Researcher: The target is the single-stranded DNA-binding protein of Treponema parvum, or possibly one domain of it: MNKLNSTILEGNAVKKPELKLSPKGTSICVLPLAVDRYYKNASGGYDTEVSYFDVESYGKLAEFCAGAAEKGRGVRVVGRLKQNRWKTPEGENRSKIIVIAEHIEMKPLKKTDEISKNTENNSEVKEANEADSEIMQLKEAGEVTQPVF

The starting binder is an antibody Fv: VH: EVQLQESGPSLVKPSQTLSLTCSVTGDSITSDSWSWIRKFPGNKLEYMGYIFSSGITFYHPSLKSRISITRDTSKNQHYLQLSSVTTEDTATYYCANLKGEYWGEGTLVTVSA VL: DIVLTQSPATLSVTPGDSVSLSCRASQSVKNELHWYQQKSHESPRLLIKYANKLESGIPSRFSGSGSGTDFTLSINSVETEDFGMYFCQQVLYVPSTFGGGTKLEIK

The two are predicted to dock like this:
Amino acid sequence: MNKLNSTILEGNAVKKPELKLSPKGTSICVLPLAVDRYYKNASGGYDTEVSYFDVESYGKLAEFCAGAAEKGRGVRVVGRLKQNRWKTPEGENRSKIIVIAEHIEMKPLKKTDEISKNTENNSEVKEANEADSEIMQLKEAGEVTQPVF
Amino acid sequence: EVQLQESGPSLVKPSQTLSLTCSVTGDSITSDSWSWIRKFPGNKLEYMGYIFSSGITFYHPSLKSRISITRDTSKNQHYLQLSSVTTEDTATYYCANLKGEYWGEGTLVTVSA
Amino acid sequence: DIVLTQSPATLSVTPGDSVSLSCRASQSVKNELHWYQQKSHESPRLLIKYANKLESGIPSRFSGSGSGTDFTLSINSVETEDFGMYFCQQVLYVPSTFGGGTKLEIK
């Protein structure tokens, strides 16, 4: 029985997301997301805490994300946490927590013609389940990939 | 055998919209992803954008405000529109599949008054 | 964008010479690098896929090597039909990018 693993984040893209293509042709998008938290400090003013999360998406969702997102774009993500684990070339065990996107929604821009060209149907793209196989292949590759024709 | 052929005007005036068609034979355009590439005088090659097999597009950031890539699956064609052209858009325009295995012959587009 | 730097810019050789063309990437592209030949007034012709895989129909005198950031296209015993431009292309990151090219010309 699967345990509950669900995460909802809203923030801004730190930079234009990277889009990669696996040798099998699967699209992979890495979106670094800044999530601000505003709080009242001890002196009565306000401070901001910023947390950074790498949001990974795959297939059609990755293609949408990479085409629509730009530095500073407002983004809402629904997904799950995943721990990636690997060994470095030196044999050291490493791990990282990422967000696997199941749904990505782009916030409106002031320049509406850019929005209309990229479509607003964020809820139509959801491809998280097939991504795990490609993530494993990418992490095993390091500098070396498994070429597939 | 997959074949690609670009078509469209060879001369476009500044501020107008450049419109090109890529006709594909030998495979369905929905079974691959396709790109538009241009070669400037001086041999610089630049990817302009992609239309993935899903129909989702990706545009080079420098062109995003002026570029549109669309397709018509019933005609097995995909299209490039580049608005507000200047003389700096003078180039040979190619269509190709994403992996670079198939290229069109290319079409020279000159932008001049 | 990933910058690909090709050297030399021009290589003047006599038919029968063996040559090597260099392509260096600004960051690792793993083995996801292609090589193209382009002659005057022609479209690019794919020679090598994924650093070292010879495309069907390309003469065996062409070969590729390298990974990560440093790549080499080798031509053993250059023939007269081999003169023209050679470009490398990285296909890992989107947008894909090309090198500035190496012109192979007759001495």

Where does it sit?

Modeller: All structures and binding outcomes here are computed, not measured. Numbering runs sequentially along each chain. Light CDR3 lies against a target strand, with light Val94 and Leu92 making backbone hydrogen bonds to target Leu19 and Leu21. Heavy CDR2 meets a target helix around Lys60, Glu63 and Phe64, and heavy Lys64 forms a salt bridge with target Glu70.

Researcher: How is binding affected by heavy I56F with light P95S?

Modeller: Very negatively, in the prediction. Heavy Ile56 rests against target Lys60, Glu63 and Phe64, while light Pro95 has no steady contact. The variant has no reliable placement on the target. A ring may crowd the helix, or losing proline may loosen light CDR3. We keep the starting design.

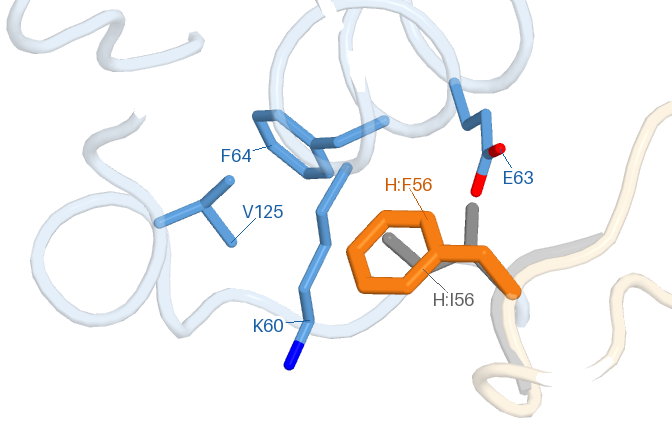
Heavy I56F overlaid on the earlier pose near target Lys60, Glu63 and Phe64, with the old side chain gray, the new one orange and the target blue. Dashes in these pictures mark polar contacts in a single prediction; the description keeps to bonds found in a majority of the models.

Researcher: Would light K49I with light Y93V be worth keeping?

Modeller: No, predicted binding declines sharply, with no dependable pose. Light Tyr93 lies against target Lys20, and valine may be too short to replace it. Light Lys49 is a framework residue without a steady contact, but its swap could also contribute.

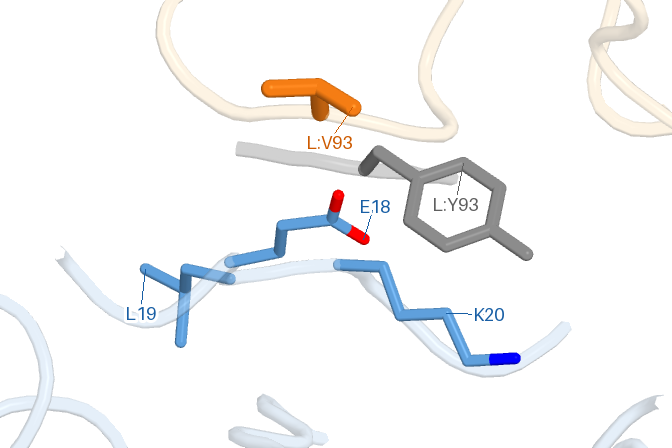
Light Y93V beside target Glu18, Leu19 and Lys20.

Researcher: Is the variant with light E32Q and V91S expected to keep, gain or lose binding?

Modeller: It is likely to gain, and it becomes the working design. In light CDR1, Gln32 keeps glutamate's contact with target Pro23 and adds a hydrogen bond to the backbone of target Leu21. An amide can donate such a bond, which a charged carboxylate cannot. Light position 91 only grazes that leucine, before and after. The pose also shifts, so the new bond is a plausible explanation, but neither swap is isolated.

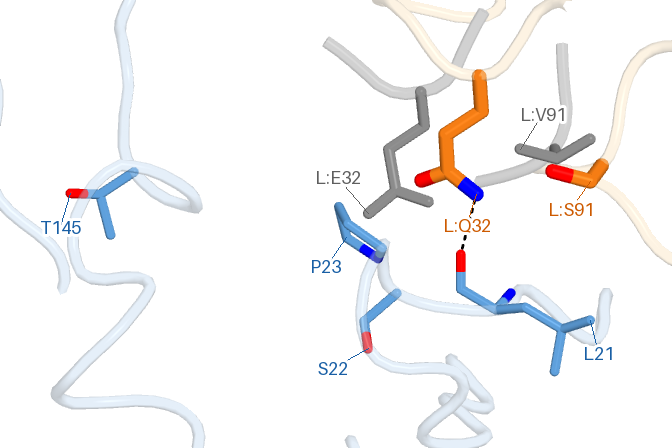
Light E32Q and V91S with target Leu21, Ser22 and Pro23.

Researcher: Does light V94Y do anything to binding?

Modeller: Yes, it is predicted to weaken it. Tyrosine keeps valine's backbone bond and its contacts with target Leu19 and Leu21, even adding Lys20. However, heavy Ile56 loses target Lys60, and light Gln32 loses target Pro23. The bulkier ring seems to disturb the fit elsewhere, so valine stays.

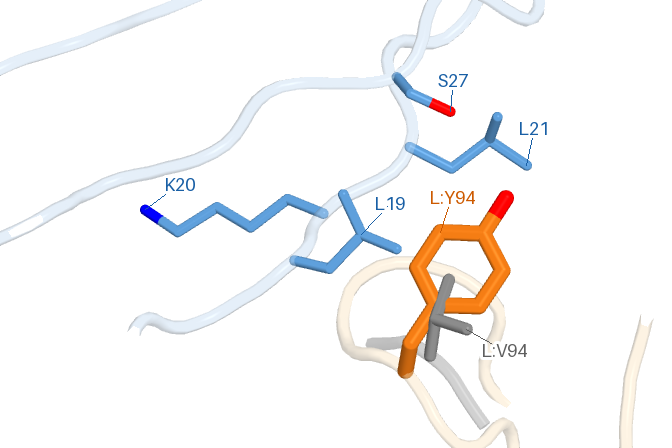
Light V94Y among target Leu19, Lys20, Leu21 and Ser27.

Researcher: Does heavy F52V with heavy I56W make the binder stick better?

Modeller: No, modelled binding is far worse, and no credible pose emerges. In the working design, heavy Phe52 touches target Leu19 and Glu63, with heavy Ile56 nearby on the helix. Shrinking one could leave a gap, and enlarging the other could cause crowding. Both swaps are dropped.

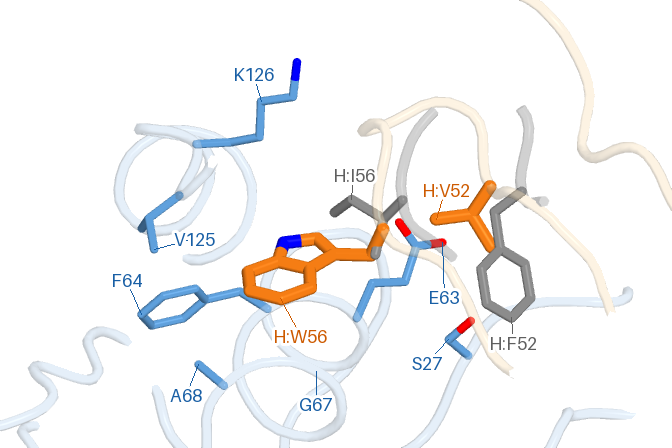
Heavy I56W and F52V near target Glu63, Phe64 and Gly67.

Researcher: Is heavy T57A with heavy F58L bad news for binding?

Modeller: No, predicted binding rises, and both swaps join the working design. Heavy position 57 has no steady contact either way. Heavy Phe58 touches target Leu19, whereas leucine also reaches target Ala66 as the pose shifts. A flexible nonpolar side chain may settle against the helix more easily than a flat ring, though an indirect effect of the alanine is possible.

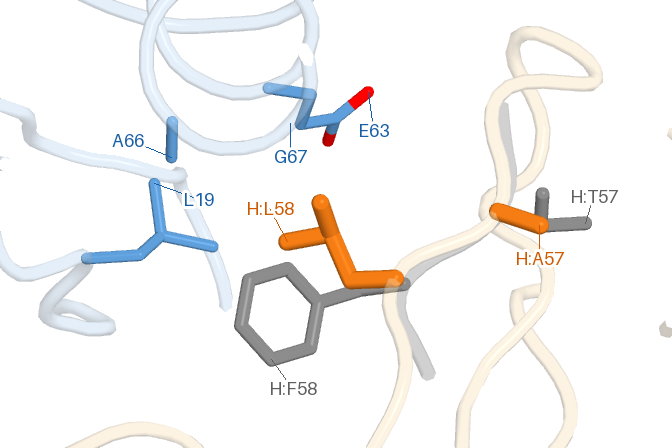
Heavy F58L and T57A near target Leu19, Glu63, Ala66 and Gly67.

Researcher: What effect does light Q32N have?

Modeller: A strongly negative one, as computed, leaving no trustworthy pose. Asparagine has the same amide on a side chain one carbon shorter. It probably cannot reach the backbone of target Leu21 while also lying against Pro23. Glutamine stays.

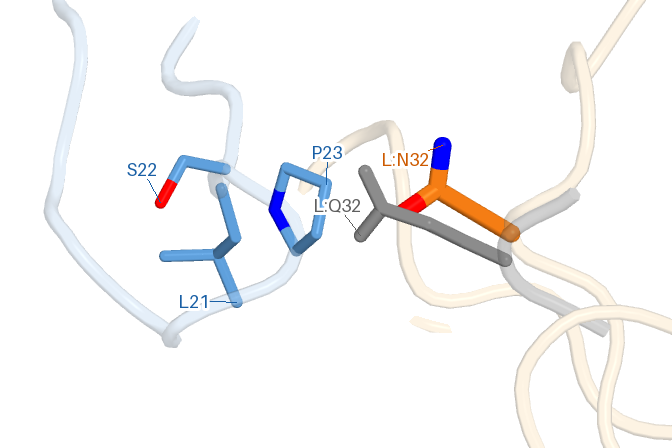
Light Q32N beside target Leu21, Ser22 and Pro23.

Researcher: If light S91P were adopted, would it earn its place?

Modeller: No, predicted binding falls steeply. Like serine, proline only brushes target Leu21, yet light Gln32 loses its hydrogen bond and heavy Ile56 loses target Lys60. Proline restricts the backbone and lacks an amide hydrogen, so it may distort light CDR3 and unsettle the wider interface.

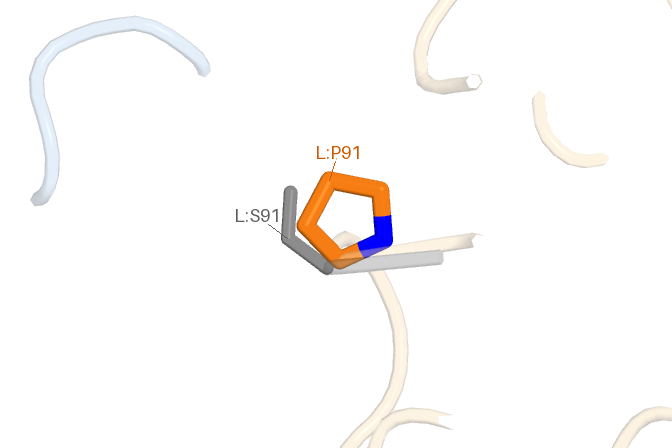
Light S91P, with no target residue close enough to be drawn.

Researcher: Should heavy F52S with light Y50F hold, raise or lower binding?

Modeller: It is likely to lower it greatly. Heavy Ser52 hydrogen-bonds to target Glu63 but gives up the ring's packing. In light CDR2, Phe50 still touches target Pro23 but lacks the tyrosine hydroxyl that bonds to its backbone. The pose moves, parting heavy Ile56 from target Phe64 and heavy Leu58 from target Ala66. The new bond apparently cannot cover these losses, and the working design stands.

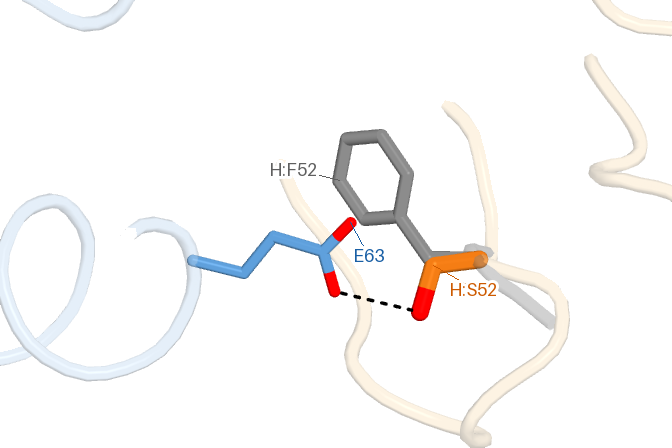
Heavy F52S beside target Glu63, with the old binder overlaid on the new pose.

Researcher: Does heavy F52Q alone change anything?

Modeller: Yes, it greatly weakens predicted binding, and the binder finds no convincing position. Glutamine could in principle hydrogen-bond to target Glu63, but it lacks phenylalanine's broad nonpolar face. This single swap suggests that the ring's packing matters in itself.

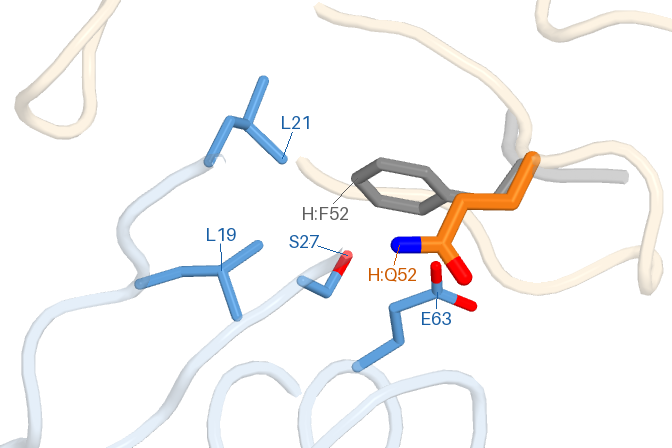
Heavy F52Q overlaid on the earlier pose near target Leu19, Leu21, Ser27 and Glu63.

Researcher: Does heavy I56L with light V94W tighten binding?

Modeller: No, it is predicted to be much worse, again without a reliable pose. Leucine branches further from the backbone than isoleucine and may fit target Lys60, Glu63 and Phe64 less well. Tryptophan adds bulk by target Leu19 and Leu21, where tyrosine already fares poorly. Either could be responsible, and neither is kept.

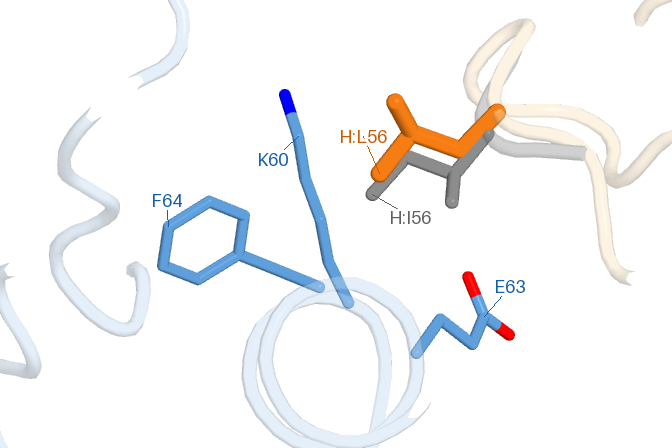
Heavy I56L overlaid on the earlier pose near target Lys60, Glu63 and Phe64.

Researcher: Is there any harm in heavy L58I with light Y93S?

Modeller: Yes, modelled binding suffers. Heavy Ile58 retains leucine's contacts with target Leu19 and Ala66. Light Ser93, however, loses target Lys20 and merely skims Leu19, and light Leu92 loses that lysine too. This points toward the missing tyrosine, whose ring can lie along lysine's hydrocarbon stem, without clearing the isoleucine. The working design is unchanged.

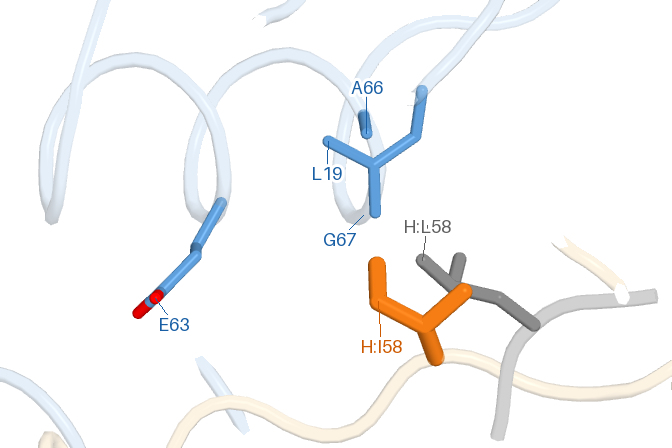
Heavy L58I near target Leu19, Glu63, Ala66 and Gly67.

Researcher: How does binding respond to light S96L?

Modeller: Positively, in the prediction, so we carry it forward. Light Ser96 in CDR3 has no steady contact, whereas leucine reaches target Leu21. The longer nonpolar side chain probably fills spare room and shields that leucine from water.

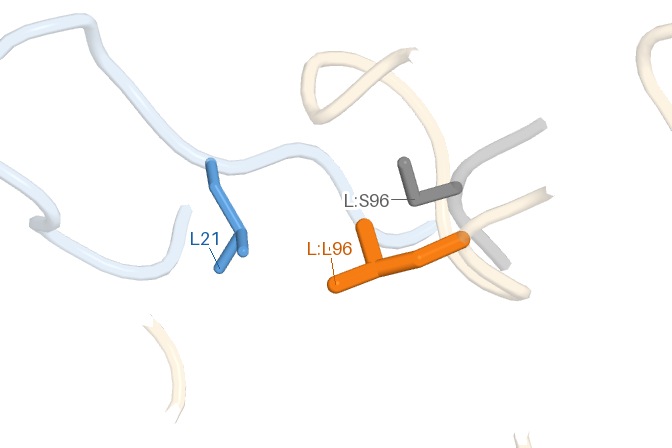
Light S96L beside target Leu21.

Researcher: Would heavy F52N with light L96I be worth adopting?

Modeller: No, predicted binding drops heavily, and the pose becomes unreliable. Asparagine removes the ring that rests on target Glu63, echoing the other replacements there. Isoleucine may also reach target Leu21 less well than leucine, but the pair cannot establish that.

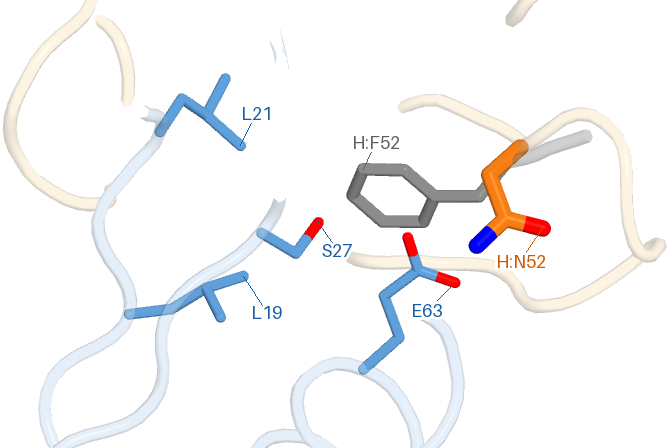
Heavy F52N overlaid on the earlier pose near target Leu19, Leu21, Ser27 and Glu63.

Researcher: Which design is best overall?

Modeller: The one carrying heavy T57A and F58L with light E32Q, V91S and S96L: VH: EVQLQESGPSLVKPSQTLSLTCSVTGDSITSDSWSWIRKFPGNKLEYMGYIFSSGIALYHPSLKSRISITRDTSKNQHYLQLSSVTTEDTATYYCANLKGEYWGEGTLVTVSA VL: DIVLTQSPATLSVTPGDSVSLSCRASQSVKNQLHWYQQKSHESPRLLIKYANKLESGIPSRFSGSGSGTDFTLSINSVETEDFGMYFCQQSLYVPLTFGGGTKLEIK

Its predicted binding is far better than the start's, although the modelled interface is only moderately certain.

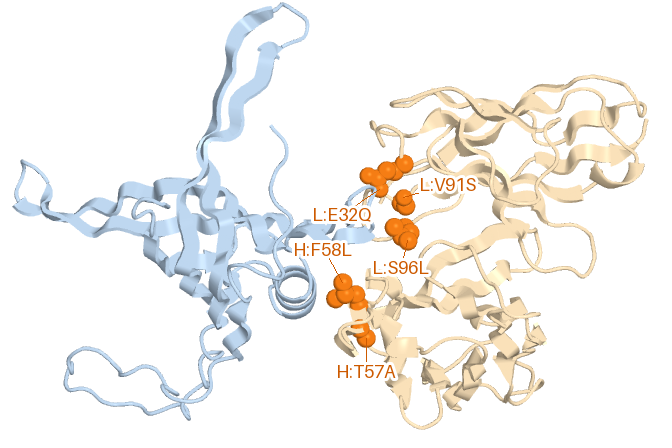
The whole final complex, with the target pale blue, the binder pale orange and the changed side chains as orange spheres.

Researcher: So what does this target want from a binder?

Modeller: Along the target strand, the predictions favor backbone bonds from light Leu92 and Val94, with compact valine and the longer light Leu96 covering target Leu21. They favor light Gln32 for an amide that reaches the target backbone, light Tyr50 for its bond to target Pro23, and light Tyr93 against target Glu18 and Lys20.

On the helix, they favor the ring of heavy Phe52 and the nonpolar heavy Ile56 and Leu58, alongside the untested polar contacts of heavy Ser54 and Lys64. Support for heavy 56 and 58 and light 50 and 93 comes only from paired swaps.

They argue against small or polar residues at heavy 52, large rings at light 94, a shorter amide at light 32 and proline at light 91.